# A nanobody against a DUF2505 domain-containing protein

Target, a DUF2505 domain-containing protein from Micrococcales: MHLTVEQTYPASVDDVAAMLADESFVRWRAERSTTAGTVEQADVDHAPDGAFTVVVRRTLPTDQIPAQVRPFVGERLEVRQAEAWEAPDGGAGRRVGTVALEITGTPVRLTGTVALEPTADGTLQVYRGEVKAAVPLFASFVEEAAAATVRTTLAAEEQAGRDWLAGTR

Starting nanobody, numbered sequentially along the chain: QVQLVESGGGLVRTGGSLRLSCAASGSVFTILEWKWYRQAPGLQREWIATIDFLGNTAYASSVEGRFTGSRENEETVYLYLNNLEPEDTAVYYCEVRVAGSEEGYWGQGTQVTVSS

Folding the sequences together gives this model.
Amino acid sequence: MHLTVEQTYPASVDDVAAMLADESFVRWRAERSTTAGTVEQADVDHAPDGAFTVVVRRTLPTDQIPAQVRPFVGERLEVRQAEAWEAPDGGAGRRVGTVALEITGTPVRLTGTVALEPTADGTLQVYRGEVKAAVPLFASFVEEAAAATVRTTLAAEEQAGRDWLAGTR
Amino acid sequence: QVQLVESGGGLVRTGGSLRLSCAASGSVFTILEWKWYRQAPGLQREWIATIDFLGNTAYASSVEGRFTGSRENEETVYLYLNNLEPEDTAVYYCEVRVAGSEEGYWGQGTQVTVSS
Repeated sequence: MHLTVEQTYPASVDDVAAMLADESFVRWRAERSTTAGTVEQADVDHAPDGAFTVVVRRTLPTDQIPAQVRPFVGERLEVRQAEAWEAPDGGAGRRVGTVALEITGTPVRLTGTVALEPTADGTLQVYRGEVKAAVPLFASFVEEAAAATVRTTLAAEEQAGRDWLAGTR
Repeated sequence: QVQLVESGGGLVRTGGSLRLSCAASGSVFTILEWKWYRQAPGLQREWIATIDFLGNTAYASSVEGRFTGSRENEETVYLYLNNLEPEDTAVYYCEVRVAGSEEGYWGQGTQVTVSS
């Protein structure tokens, strides 16, 4: 299942990239959006050329999953999210990267690209990817459910980023 | 098919609190996400909260920190409205989106009125 999600920020591409590369922000955003589970890891690594990577790992309870689906997802959900942002290349003032998300305990993966694009009012962040579920009879349902979860998470992350940029932490 | 009933609206004073509920019946295990909207008189309908299949939440900036959504079970979600202000006066609607459907299912709404 293909998925595109757009987020908007009232700040320059450089300021948004600095926020996304700030480990304090990444941890705060992860903890703010993880209400029933636990943030196990929230790390940012910087390269000298301005490239950076983000790793967030969460453990979520399975008690909210419908009983019909629960046998296929295991006793706990571990969500591993990784982003790899390329160095700034000058040019058009864009930033680009890749994203991968795995849900341990389900056969669900998201892989794709992410970009920051300058706009008249600030920055547009675009996620483009594919959600795949390797389950024979339930693939469409599981992919739709995972896509809904990803859209909700990205909407929460957009609001967190807007609050951070406004200084309302 | 899914049918929705919102409840919990009413009249409260500024600074007061309410708990809204959205109760679903029918094929509830096909529900992928629950959304809350509101519509004040003379304004367009505004998205305010989402609760997804796993219980993750997202909020509009206008309500974040004051409103909290939670999923009680497969049939019921709550929206806790705290620190209410007159600008929160609106009809509050619940929408669900289900697997395999392009359109959502809506309730009839519940009125919230916040007095000075």

All structures and binding effects here are computed estimates that only experiments could confirm.

## CDR1 and CDR2 against the target's helical face

Trial 1 makes the mutations L32→F, L54→G and Y59→H in the starting nanobody, our first template. Binder L32 rests on target F141, E144 and A145, L54 meets target I65, L77 and T149, and Y59 grazes target Q159. Predicted binding is far weaker, and the variant cannot be placed reliably. Glycine removes a hydrophobic side chain and phenylalanine may crowd the helix, but their effects cannot be separated.

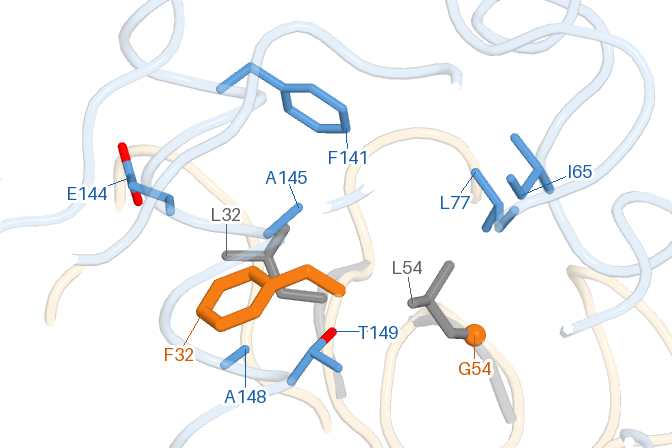
L32→F and L54→G overlaid on the template's pose near target I65, L77, F141 and T149, with old side chains gray, new ones orange and target residues blue. Dashes in these pictures mark polar contacts in a single prediction; some don't hold up in repeat predictions, and the text doesn't count them.

Trial 2 makes only F53→I, where the binder's ring touches P66 in a target loop and F141 and A145 in the helix. This is predicted to be strongly deleterious, leaving no dependable pose. Isoleucine is also hydrophobic, so the ring's shape and reach probably matter.

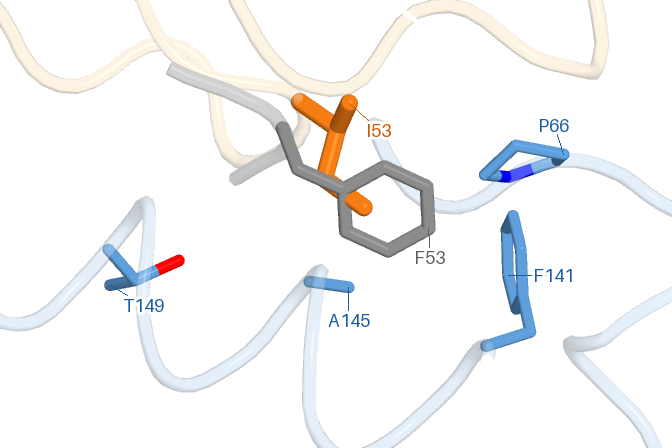
F53→I overlaid near target P66, F141 and A145.

Trial 3 combines F53→N with N56→S and T57→N. Unlike the well-seated F53, binder N56 only brushes target T149, T152 and T153, and T57 skims T152 and A156. Predicted affinity falls sharply, and the binding mode becomes uncertain. A small polar amide seems a poor substitute for the ring, though the other mutations may contribute.

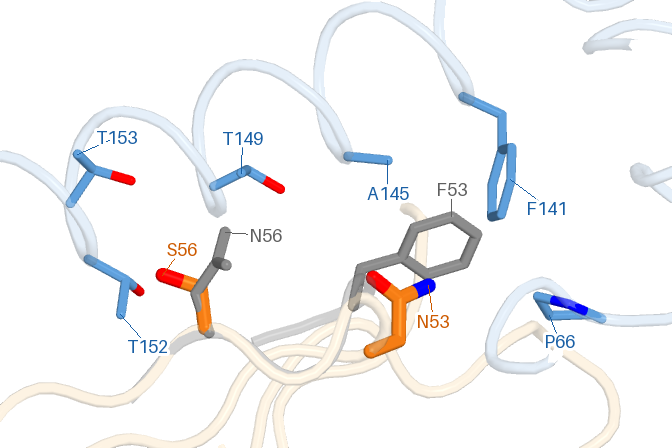
F53→N and N56→S overlaid near target P66, F141, T149 and T153.

Trial 4 brings L32→I, F53→M and Y59→E, changing both binder residues that share target F141 and A145, plus the tyrosine near target Q159. The set is expected to reduce affinity greatly. No clear pose emerges. Positions 32 and 53 remain hydrophobic, which again suggests that shape counts, although the new charge at 59 could also be responsible.

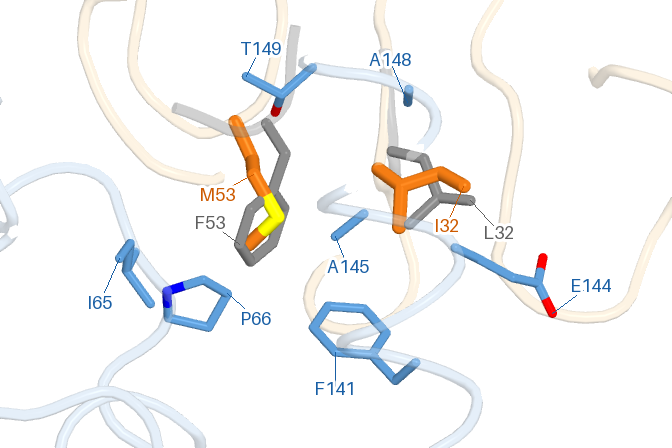
F53→M and L32→I beside target P66, F141, E144 and A145.

Trial 5 makes Y59→S alone, at a binder residue that hardly reaches target Q159. Predicted binding is weaker, and the pose is unreliable. So faint a contact does not explain the loss; the tyrosine may support the nanobody's own structure.

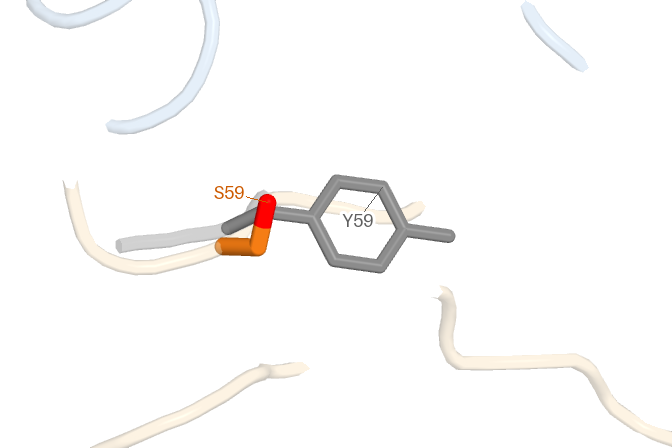
Y59→S, with no target residue close enough to draw.

## CDR1 and CDR3 around target F141

Trial 6 introduces F29→S, R97→K and A99→N. Binder F29 lightly touches target Q68 and F141, R97 has no steady target contact, and A99 lies against F141. The combination is predicted to be beneficial and becomes the template.

Binder N99 keeps the F141 contact and adds a hydrogen bond to target E144, while neither S29 nor K97 engages the target consistently. The new bond is a plausible reason, but the gain belongs to the mutations as a group. In this template, binder L32 and F53 no longer lean on F141.

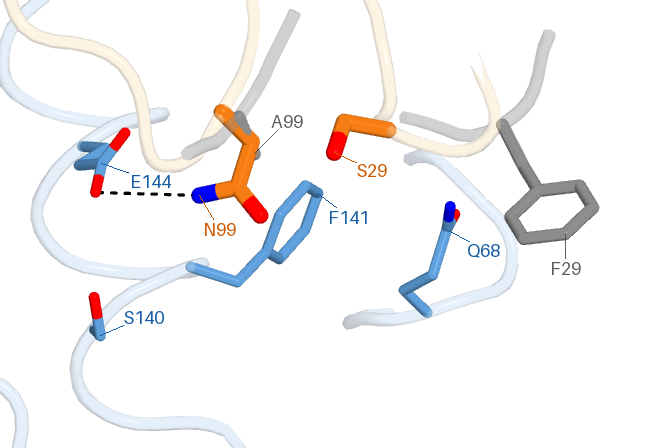
A99→N and F29→S near target Q68, F141 and E144.

## CDR2 and its neighbours along the helix

Trial 7 makes A58→P, where the binder's alanine sits against target A155 and A156. Predicted affinity falls steeply.

The proline meets target T152 instead, and other contacts shift. Binder D52 moves from target T152 to T149, T30 leaves target F141, and S61 loses its backbone hydrogen bond to target Q159. Binder L32 regains F141 and E33 hydrogen-bonds to T152, evidently without compensating. Proline may disturb the backbone that holds this segment close to the helix.

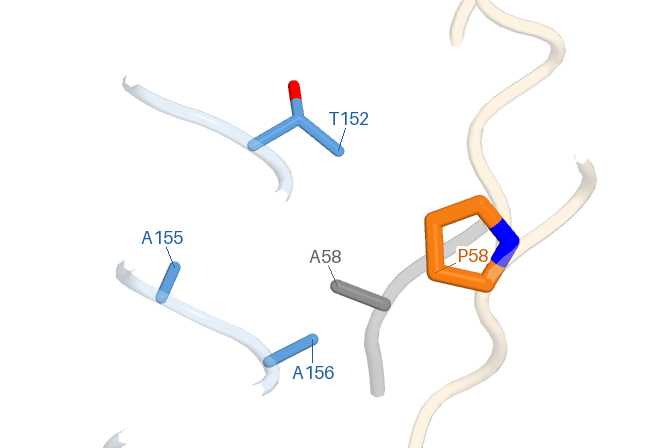
A58→P beside target T152, A155 and A156.

Trial 8 applies L32→W, F53→L and G55→N. Binder L32 contacts target E144 and A145, F53 contacts P66 and A145, and G55 just reaches target T35. Together they are predicted to be highly deleterious, and the complex has no convincing arrangement. Tryptophan may be too bulky and leucine may fill the ring's space poorly, but neither is tested alone.

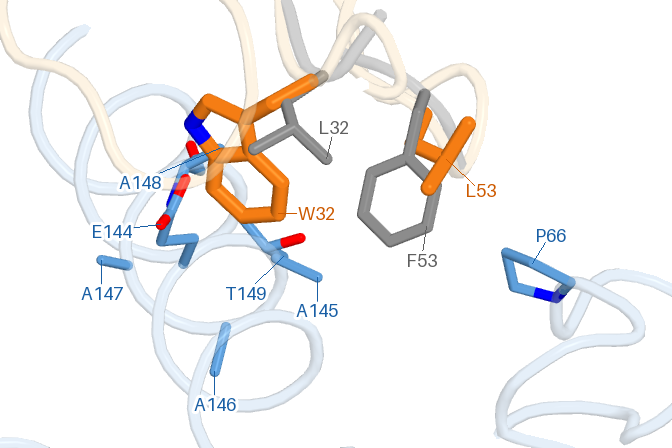
L32→W and F53→L overlaid near target P66, E144 and A145.

Trial 9 joins D52→W, G55→I and A58→S. Binder D52 lies on target T152, G55 is at the fringe near T35, and A58 faces A155 and A156. Predicted binding is much weaker, with no trustworthy pose. One possible cause is that tryptophan needs more room against the helix than aspartate leaves.

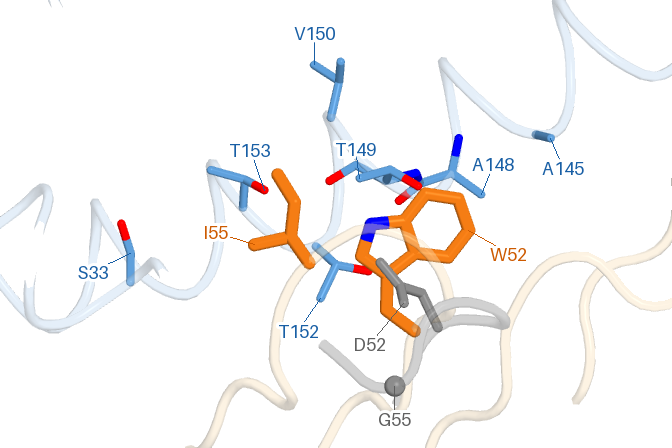
D52→W and G55→I overlaid near target S33, T149 and T152.

## The helix and adjoining loop near target E144 and P66

Trial 10 makes N99→S, replacing the binder residue that touches target F141 and hydrogen-bonds to E144. The mutation is predicted to be neutral, and the template retains N99. Serine preserves both interactions, suggesting that either small hydrogen-bond donor serves here.

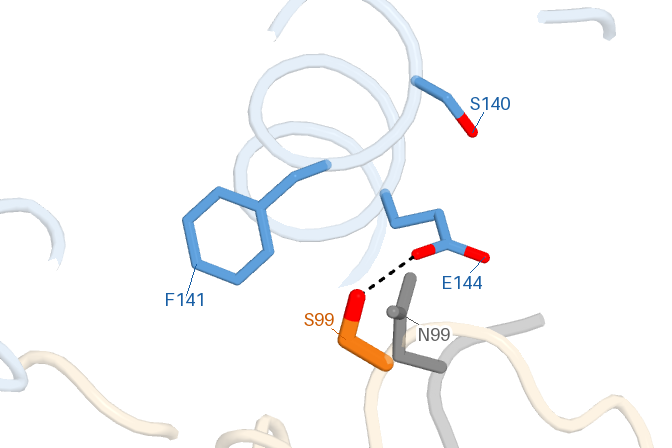
N99→S beside target S140, F141 and E144.

Trial 11 combines L32→S, T50→F and F53→N. Binder L32 and F53 share target A145 and also touch E144 and P66 respectively, while T50 rests on target T152. These mutations are expected to reduce affinity severely, and no pose stands out. Losing hydrophobic surface near A145 and adding bulk near T152 could both hurt.

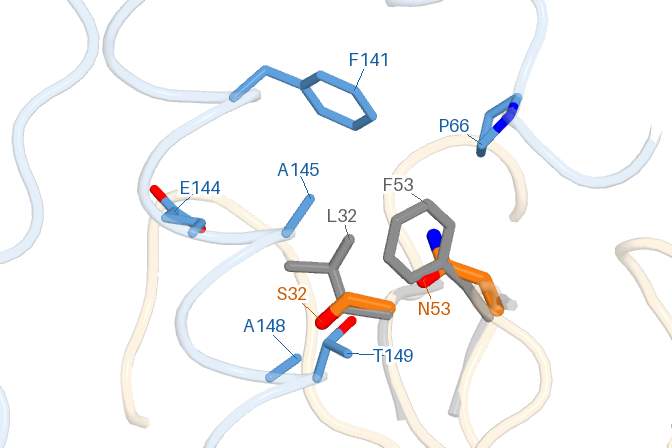
L32→S and F53→N overlaid near target P66, E144 and A145.

Trial 12 repeats F53→I on the current template, where the ring spans target P66 and A145. Predicted affinity again falls sharply, and the placement is uncertain. The mutations inherited from trial 6 apparently do not relieve the need for the ring.

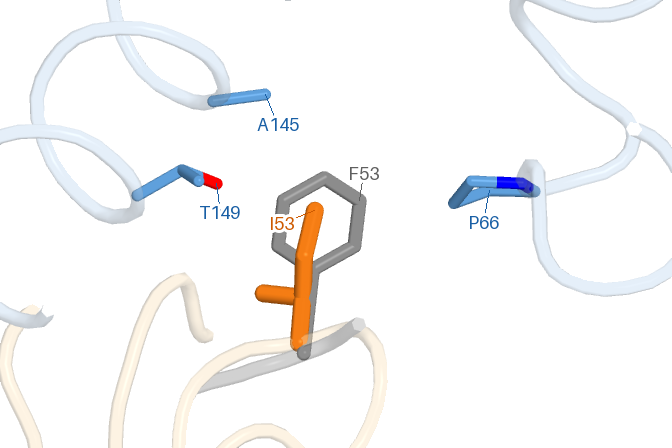
F53→I overlaid near target P66, A145 and T149.

## The tip of CDR2

Trial 13 makes G55→P, at the binder glycine that grazes target T35. This is expected to enhance affinity, and the variant becomes the template.

The proline settles against target Q64. Binder D52 gains contact with target T149 and a hydrogen bond to T152, and N56 now rests on T152 too. Proline restricts the backbone, so it may hold this turn in a shape that presents its neighbours well. Compare position 58, where the same residue displaces existing contacts.

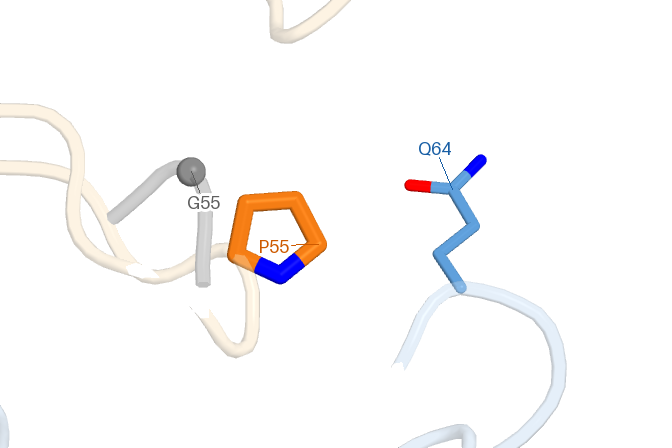
G55→P beside target Q64.

Trial 14 makes D52→Y, where the binder's aspartate now lies against target T149 and T152 and hydrogen-bonds to both. The mutation is predicted to be strongly deleterious, and no reliable pose remains. A short carboxylate can accept bonds from neighbouring threonine hydroxyls, whereas tyrosine probably overshoots and crowds them. This fits the result with tryptophan in trial 9.

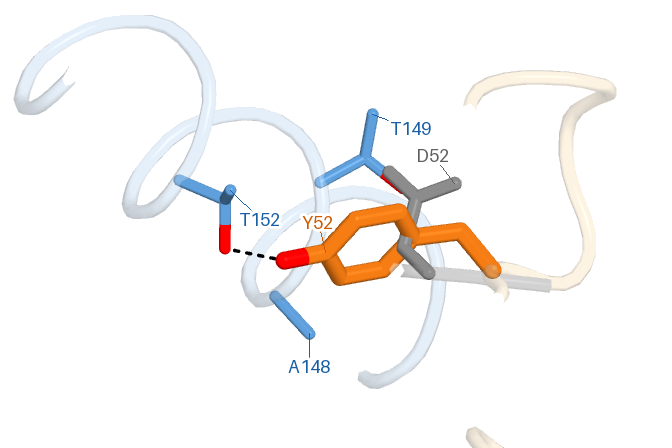
D52→Y beside target A148, T149 and T152.

Trial 15 makes F53→V, at a ring that now touches target P66, V69 and A145. Predicted binding is weaker.

Valine keeps only the P66 contact. Binder D52 loses its hydrogen bonds to target T149 and T152, and T30 leaves target F141. In exchange, binder L32 reaches F141, the S29 backbone bonds to target Q68, and N99 bonds to target S140. Valine seems too short to bridge loop and helix, although the contacts do not explain why it costs less than isoleucine did on earlier templates.

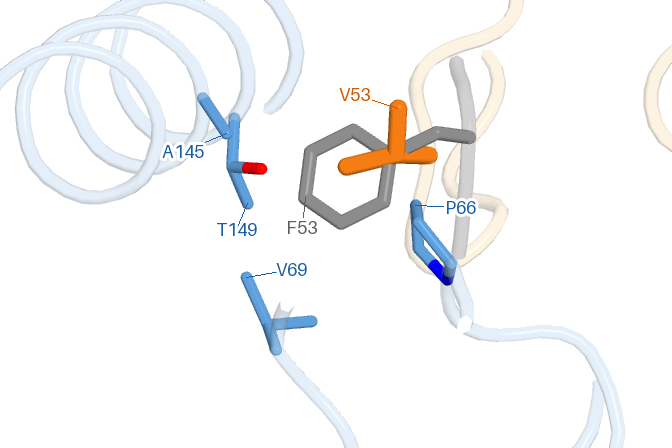
F53→V among target P66, V69, A145 and T149.

Trial 16 makes N56→D, where the binder's asparagine rests on target T152 and hydrogen-bonds to T153. Predicted affinity falls a long way. The nanobody adopts a different pose, with D56 forming a salt bridge to target R109, outside the original site. Aspartate lacks the amide's donor group and adds a negative charge near binder D52, either of which could disfavor the former arrangement.

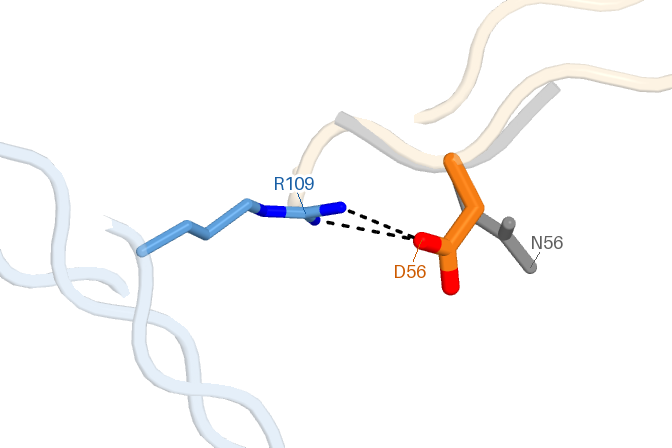
N56→D and target R109, with the old binder overlaid on the new pose.

Trial 17 combines F53→Y, Y59→H and G100→D. Binder F53 touches target P66, V69 and A145, Y59 brushes Q159, and the G100 backbone hydrogen-bonds to target E144. Predicted binding is far weaker, and the pose is unresolved. Aspartate may repel E144 and the tyrosine hydroxyl may suit its nonpolar surroundings poorly, but no single mutation can be blamed.

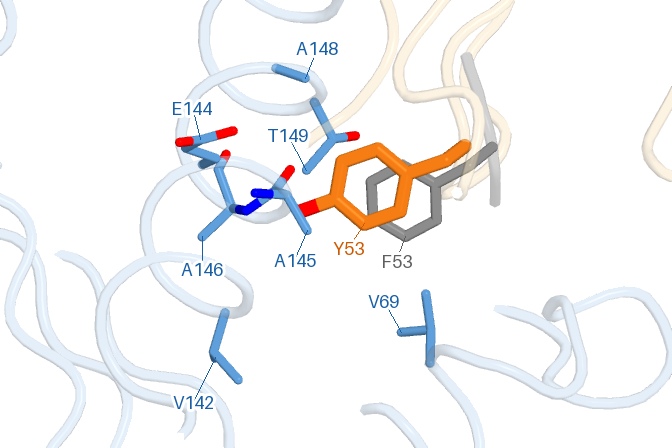
F53→Y overlaid near target V69, A145 and T149.

## What this target wants from a binder

The best design is the template from trial 13, carrying F29→S, G55→P, R97→K and A99→N. Its predicted binding is far stronger than the starting nanobody's, with moderate confidence in the modelled interface.

Final nanobody: QVQLVESGGGLVRTGGSLRLSCAASGSVSTILEWKWYRQAPGLQREWIATIDFLPNTAYASSVEGRFTGSRENEETVYLYLNNLEPEDTAVYYCEVKVNGSEEGYWGQGTQVTVSS

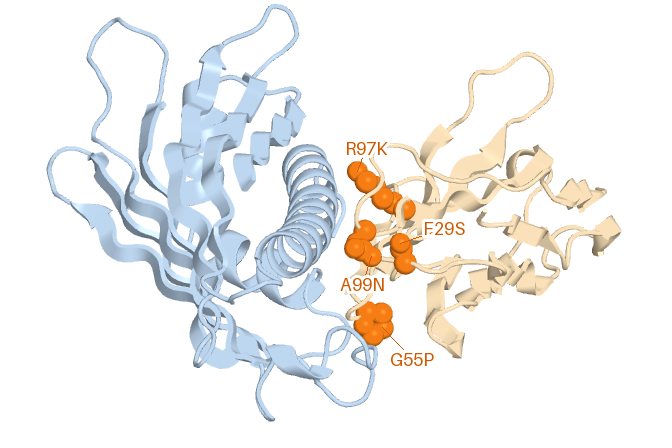
The final complex, with the target pale blue, the binder pale orange and side chains that differ from the start as orange spheres.

The predictions favor a CDR2 that bridges the target's helical face and its Q64–V69 loop. The best-supported binder choices are phenylalanine at 53 against target P66, V69 and A145, aspartate at 52 bonding to T149 and T152, and neutral asparagine at 56 bonding to T153. Proline suits position 55 beside target Q64, while alanine suits 58 against A155 and A156.

Near target F141, asparagine or serine serves at binder position 99, although the final model does not clearly retain its bond to E144. Binder L32, T50, L54 and G100 are reasonable to keep, but were changed only in combinations. The framework contributes untested contacts, including a salt bridge from binder E64 to target R32 and a hydrogen bond from binder R71 to the target Q64 backbone.

The predictions argue against branched aliphatic side chains at 53, bulky aromatics at 52, aspartate at 56 and proline at 58. They also favor keeping binder Y59, even though it scarcely meets the target.